Nanobody mutations against a Flavobacterium DUF3010 protein

A lone histidine stands out among the serines and other polar residues of a helical site on the target, a DUF3010 domain-containing protein from Flavobacterium. The binder is a nanobody that meets this site with its three variable loops (CDR1, CDR2 and CDR3) and part of its framework. Every structure and every effect on binding here is a computer prediction, not a measurement.

Target sequence: MKVCAIEIKSNKIIFVVLEKDSDNQITESTGKVKTIVLDDDHNHSQVIDCIETIHSHFNSLEIDKIVILSRSSKGQFSSSGISFKLEGFIQAYKNKPVEFVSPKTLSAFYKKNTLGIAAQFSYQSEASKLAYYILNS

Starting binder: EVQLVESGGGLVQPGGSLTLSCAASGSTFTPLYMAWYRQAPGKKRELVAGITRKGSTLYMDSVKGRFTISRDNAKNSVYLQMNSLRAEDTAVYYCAALYQLSEGPKQYWGQGTLVTVSS

Modelled complex:
Amino acid sequence: MKVCAIEIKSNKIIFVVLEKDSDNQITESTGKVKTIVLDDDHNHSQVIDCIETIHSHFNSLEIDKIVILSRSSKGQFSSSGISFKLEGFIQAYKNKPVEFVSPKTLSAFYKKNTLGIAAQFSYQSEASKLAYYILNS
Amino acid sequence: EVQLVESGGGLVQPGGSLTLSCAASGSTFTPLYMAWYRQAPGKKRELVAGITRKGSTLYMDSVKGRFTISRDNAKNSVYLQMNSLRAEDTAVYYCAALYQLSEGPKQYWGQGTLVTVSS
Repeated sequence: MKVCAIEIKSNKIIFVVLEKDSDNQITESTGKVKTIVLDDDHNHSQVIDCIETIHSHFNSLEIDKIVILSRSSKGQFSSSGISFKLEGFIQAYKNKPVEFVSPKTLSAFYKKNTLGIAAQFSYQSEASKLAYYILNS
Repeated sequence: EVQLVESGGGLVQPGGSLTLSCAASGSTFTPLYMAWYRQAPGKKRELVAGITRKGSTLYMDSVKGRFTISRDNAKNSVYLQMNSLRAEDTAVYYCAALYQLSEGPKQYWGQGTLVTVSS
């Protein structure tokens, strides 16, 4: 099973891809594309290019599902509209299931479990926890 | 800069065949993903077929069994074999390629090649 886990921060989509093989070994498969950024969400051509780039990237990954770390309602209003736009662009992907997991669910899992794989960079840590949770739940 | 050039479009009768070709130039990297899109007059551009660097394929439902996508990574080229063509396949066909650049992923588009299926 191969999963793409996503944390959205401001104008940035952060990816981690983990794969569980037939021997139950979990490997890191994110590759070089670790983020996608939308610079100007009021620019129509940038928005269209962003949507198409995100969806082509998911197609290129050969993944079974996409999972988004859901957002706190209190944090949603500041930087604000662009993060929800990015969430919507991802939800519009038609070729594989897109699901949400709450930070509370993730926290509960890690009270009883240890993260068995390290993220390559610190900014990927929440997406790594999410991907690992999906593969072991 | 990456450039994509399509060829192989033309006029064909229903039930006929065409092969579309697209060559990518301007980068030493192999594209992560290559695809064919099409756009009929007055309609939205739609994904027809895609192929990953490792050779995994996807197709829109209406072309499954009739169209075959393939790629040659050494030539940075993608092909679309179109068989059993129908009037509904009439469109401008666009090649697309996704690259990992230093500033992040970027998808490039060709200028398109016209396919007309008509008696």

Numbering is sequential along each chain and follows no antibody scheme. Each step makes one mutation in the parent, meaning the best design so far.

1. Binder Thr52, in CDR2, rests against target Ser60 and Glu62 and hydrogen-bonds to the latter. Does the threonine 52 to isoleucine variant retain less affinity than the parent? Prediction: Yes, far less. No reliable pose emerges, possibly because isoleucine has no hydroxyl to offer the glutamate.

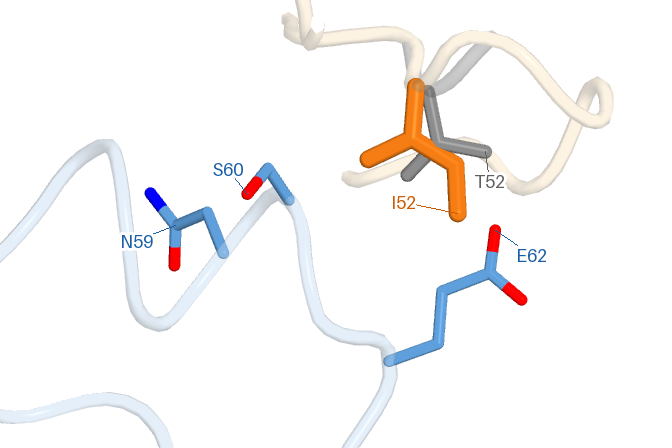
Threonine 52 (gray) to isoleucine (orange), overlaid on the parent's pose, with target Asn59, Ser60 and Glu62 in blue. Here and below, any dashes link polar atoms that lie close in one sampled model; the text counts only contacts that most of the models share.

2. Binder Tyr33, in CDR1, lies across target Ser56, Asn59 and Ser60, hydrogen-bonding to Asn59. Is tyrosine 33 to threonine likely to hurt the interaction? Prediction: Yes, severely. The binder cannot be placed with confidence. Threonine keeps a hydroxyl but is probably too short to span this stretch of helix.

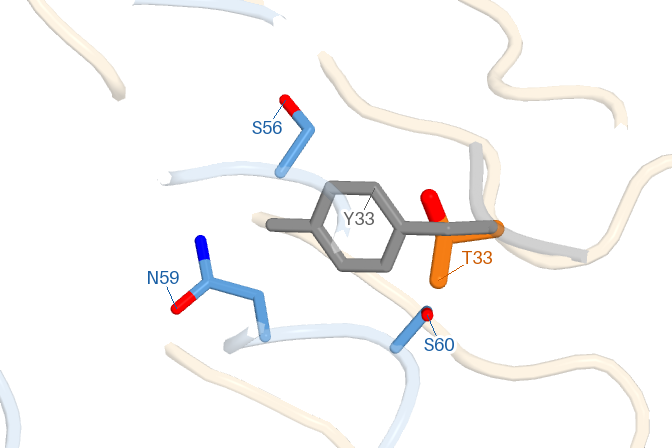
Tyrosine 33 to threonine, overlaid on the parent's pose, with target Ser56, Asn59 and Ser60.

3. The binder's own Ser56, in CDR2, touches and hydrogen-bonds to target Glu62. Is the nanobody a worse binder than the parent after serine 56 to phenylalanine? Prediction: Yes, it binds worse. Its pose is uncertain, and a nonpolar ring presumably makes a poor partner for the charged glutamate.

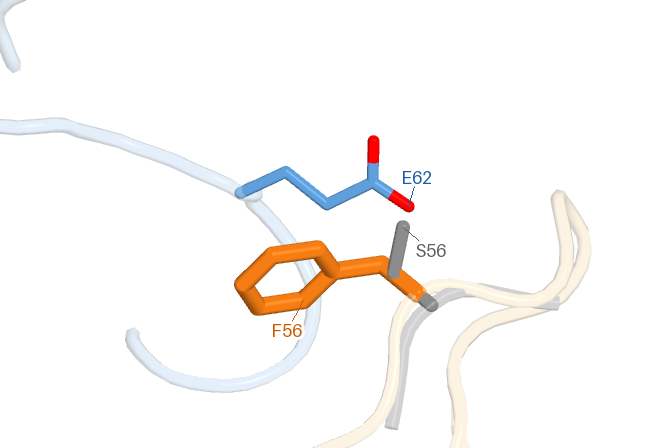
Serine 56 to phenylalanine, with target Glu62.

4. Binder Leu98, in CDR3, sits against target Ser56 and His57. Briefly, what does leucine 98 to phenylalanine do to binding? Prediction: Little, so the parent stays. The ring keeps both contacts and adds target Ser60, but binder Tyr37 loses its hydrogen bond to target Ser56, and binder Pro105 leaves target Ile36. Gain and losses may cancel.

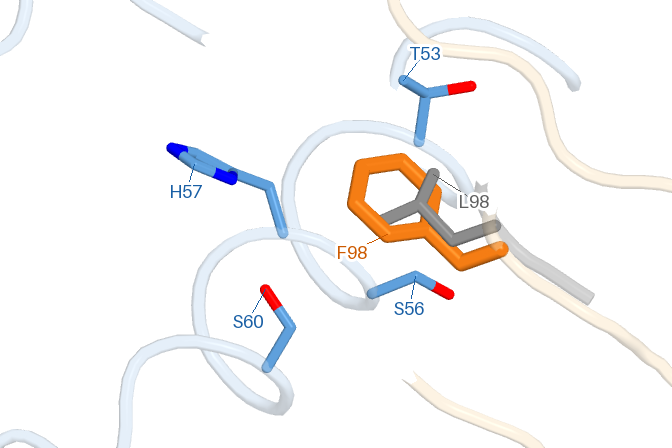
Leucine 98 to phenylalanine, with target Thr53, Ser56, His57 and Ser60.

5. Binder Tyr33 presents an aromatic ring to the helix around target Asn59. Following tyrosine 33 to histidine, how does the binder compare with the parent? Prediction: It binds far worse. No dependable pose results, which suggests that a smaller polar ring cannot match tyrosine's reach.

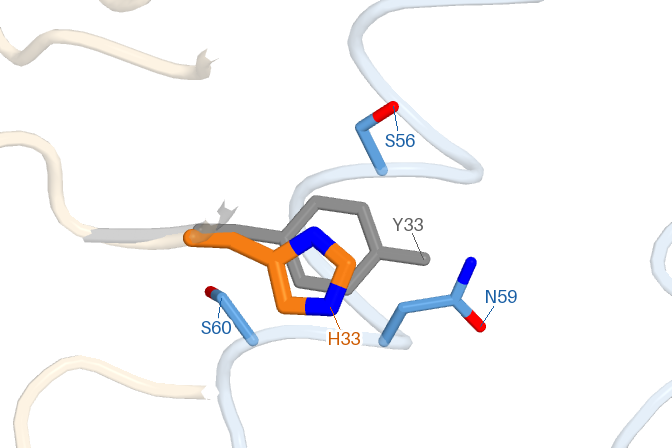
Tyrosine 33 to histidine, with target Ser56, Asn59 and Ser60.

6. Binder Tyr33 supplies packing as well as its hydrogen bond to target Asn59. Tyrosine 33 to leucine: keep or toss? Prediction: Toss; binding worsens sharply. The placement is again unreliable, so hydrophobic bulk alone seems insufficient.

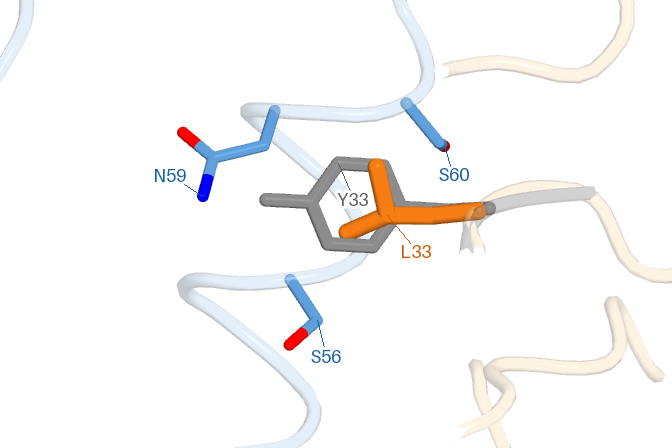
Tyrosine 33 to leucine, overlaid on the parent's pose, with target Ser56, Asn59 and Ser60.

7. Binder Thr52 sits close against target Ser60 and Glu62. Does the threonine 52 to tyrosine variant retain less affinity than the parent? Prediction: Yes, much less. No convincing complex forms. Taken with isoleucine, this suggests that the position needs its hydroxyl on a short side chain.

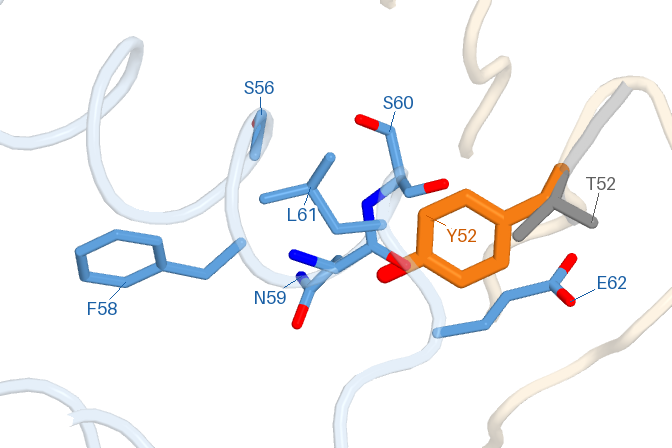
Threonine 52 to tyrosine, overlaid on the parent's pose, with target residues including Asn59, Ser60 and Glu62.

8. Binder Gly104, in CDR3, makes no lasting contact with the target. Is glycine 104 to tyrosine likely to hurt the interaction? Prediction: No, it should help, and this variant becomes the parent. Tyr104 leans on target Val37, plausibly covering extra nonpolar surface. Replacing glycine may also steady the loop.

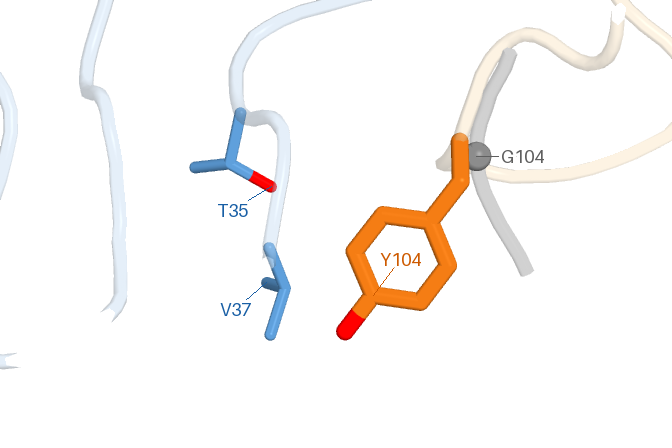
Glycine 104 to tyrosine, with target Thr35 and Val37.

9. Binder Leu98 still touches target Ser56 and His57. Is the nanobody a worse binder after leucine 98 to asparagine? Prediction: Yes, it binds worse than the parent. Asn98 hydrogen-bonds to target Ser56, and binder Tyr37 gains packing and a hydrogen bond with target Glu52. However, binder Arg45 loses its salt bridge to that glutamate, while binder Tyr33 and Tyr104 leave target Ser56 and Val37, respectively. The new bonds apparently do not repay these losses.

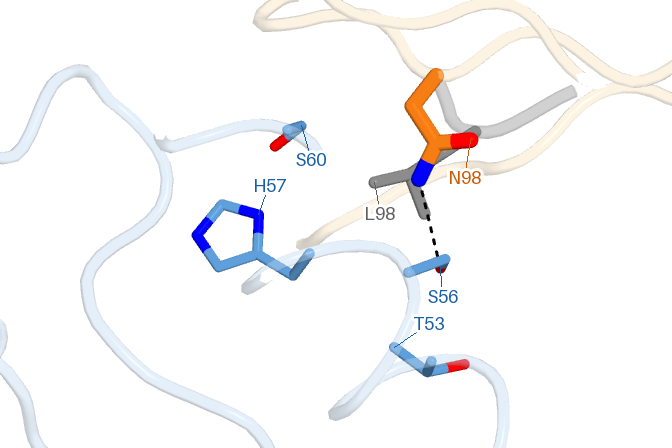
Leucine 98 to asparagine, with target Thr53, Ser56, His57 and Ser60.

10. Binder Leu32, in CDR1, only grazes target Val33 and Ser60. Briefly, what does leucine 32 to isoleucine do to binding? Prediction: Improves it, and the mutation is carried forward. Ile32 settles against target Ser60, and binder Glu103 gains a backbone-to-backbone hydrogen bond with target Lys34. Branching nearer the backbone may fit this spot better.

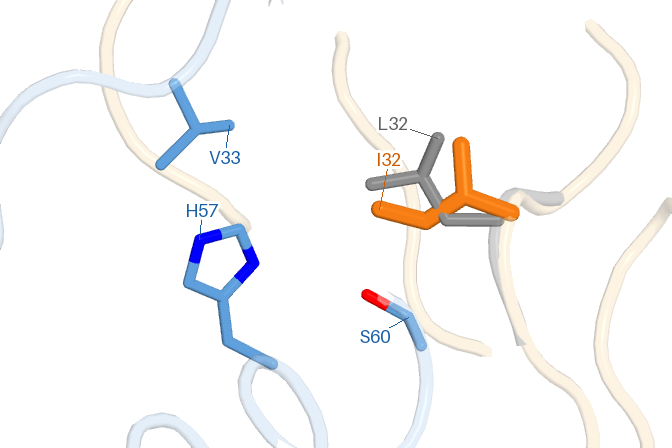
Leucine 32 to isoleucine, with target Val33, His57 and Ser60.

11. Binder Pro105, in CDR3, contacts target Val33, Ile36 and Thr53. Following proline 105 to valine, how does the binder compare with the parent? Prediction: It binds better and becomes the new parent. Val105 meets target Val33 and His57, although binder Gln100 leaves target Lys32 and the backbone bond from binder Glu103 disappears. Reaching the histidine may help, but the contacts alone do not explain the gain.

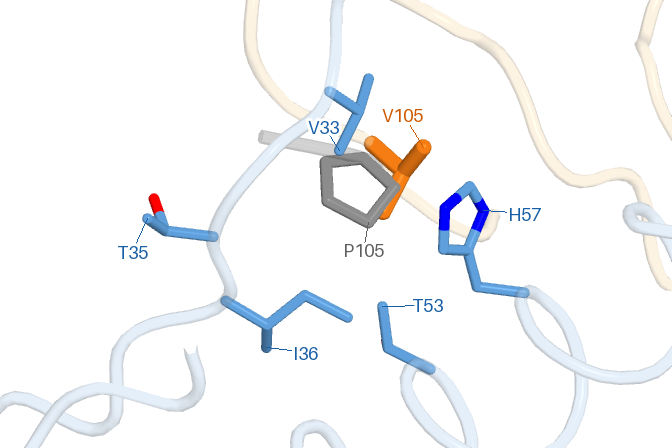
Proline 105 to valine, with target Val33, Thr35, Ile36, Thr53 and His57.

12. Binder Gln107, in CDR3, hydrogen-bonds to target Ser56. Glutamine 107 to aspartate: keep or toss? Prediction: Toss; binding worsens. Asp107 bonds to the same serine, so no lost contact accounts for the result. Its negative charge may be unwelcome near target Glu52.

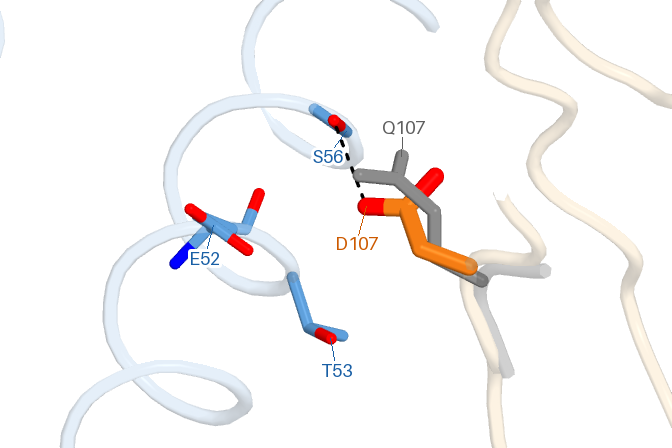
Glutamine 107 to aspartate, with target Glu52, Thr53 and Ser56.

13. Binder Val105 rests on target Val33 and His57. Does the valine 105 to leucine variant retain less affinity than the parent? Prediction: No, about the same, and valine stays. Leu105 additionally reaches target Ile36 and Thr53, and binder Gln100 regains target Lys32. Valine may already supply the packing that matters.

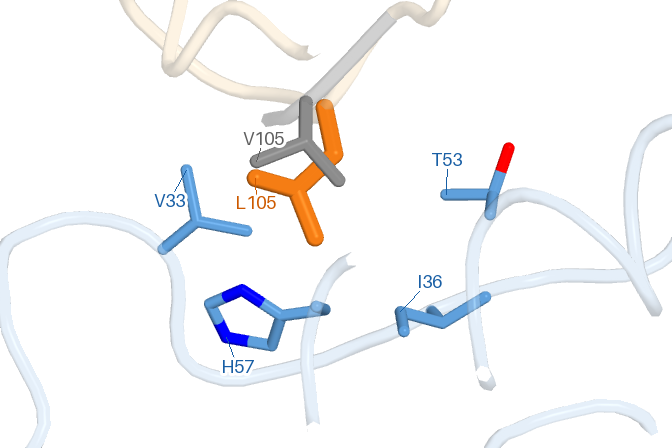
Valine 105 to leucine, with target Val33, Ile36, Thr53 and His57.

14. Binder Ser56 still hydrogen-bonds to target Glu62. Is serine 56 to arginine likely to hurt the interaction? Prediction: No, it probably stays much the same, so serine remains. Arg56 lies against Glu62 and hydrogen-bonds to its backbone. Set beside phenylalanine, tried in an earlier parent, this suggests that hydrogen bonding matters more here than size.

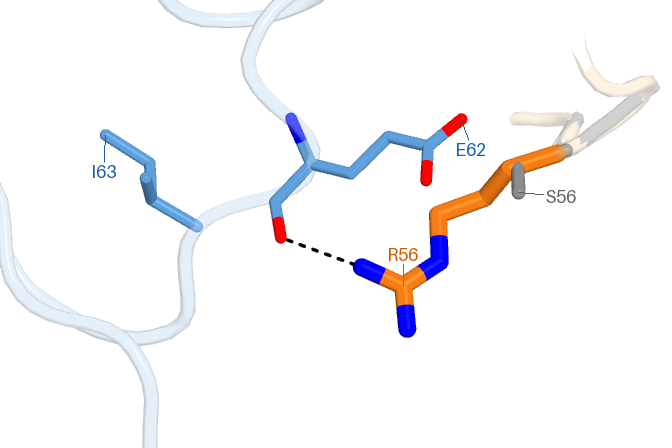
Serine 56 to arginine, with target Glu62 and Ile63.

15. Binder Tyr33 still covers target Ser56, Asn59 and Ser60. Is the nanobody a worse binder after tyrosine 33 to glutamine? Prediction: Yes, it binds worse than the parent. The pose changes, with Gln33 touching target Thr114 and hydrogen-bonding to the backbone of target Tyr110, Asn113 and Leu115. The move suggests that tyrosine helps anchor the binder at the original site.

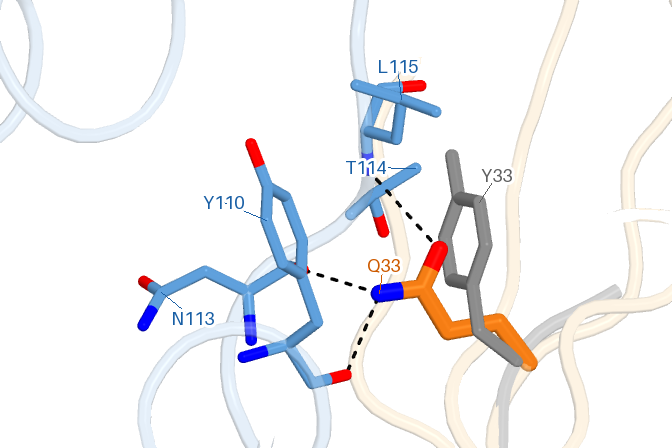
Tyrosine 33 to glutamine, with the parent overlaid on the new pose beside target Tyr110, Asn113, Thr114 and Leu115.

The best design overall combines glycine 104 to tyrosine, leucine 32 to isoleucine and proline 105 to valine. It is predicted to bind far better than the starting binder, with a confidently modelled interface.

Final binder: EVQLVESGGGLVQPGGSLTLSCAASGSTFTPIYMAWYRQAPGKKRELVAGITRKGSTLYMDSVKGRFTISRDNAKNSVYLQMNSLRAEDTAVYYCAALYQLSEYVKQYWGQGTLVTVSS

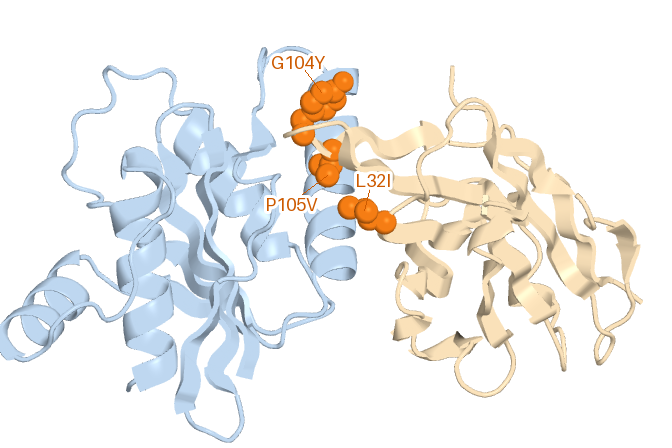
The whole final complex, with the target pale blue, the binder pale orange and the side chains that differ from the start as orange spheres.

The predictions favor a binder that meets the target's helix and neighboring Glu62 with well-placed polar groups. Binder Tyr33 and Thr52 appear to carry the interface: the first offers a large ring and a hydrogen bond to target Asn59, the second a compact hydroxyl-bearing side chain beside target Glu62. Binder position 56 accepts either serine or arginine. In the final model, binder Tyr37 and Gln107 hydrogen-bond to target Ser56, while framework Arg45 and Trp109 engage target Glu52, though no step tests the framework.

Around target Val33, His57 and Ser60, the predictions favor nonpolar binder side chains: isoleucine at 32, leucine or phenylalanine at 98, and valine or leucine at 105. They also prefer tyrosine to glycine at 104, although its contact with target Val37 is not a steady feature of the final interface. They argue against replacing binder Tyr33 or Thr52, and against phenylalanine at 56, asparagine at 98 or aspartate at 107. Extra contacts alone do not ensure better predicted binding.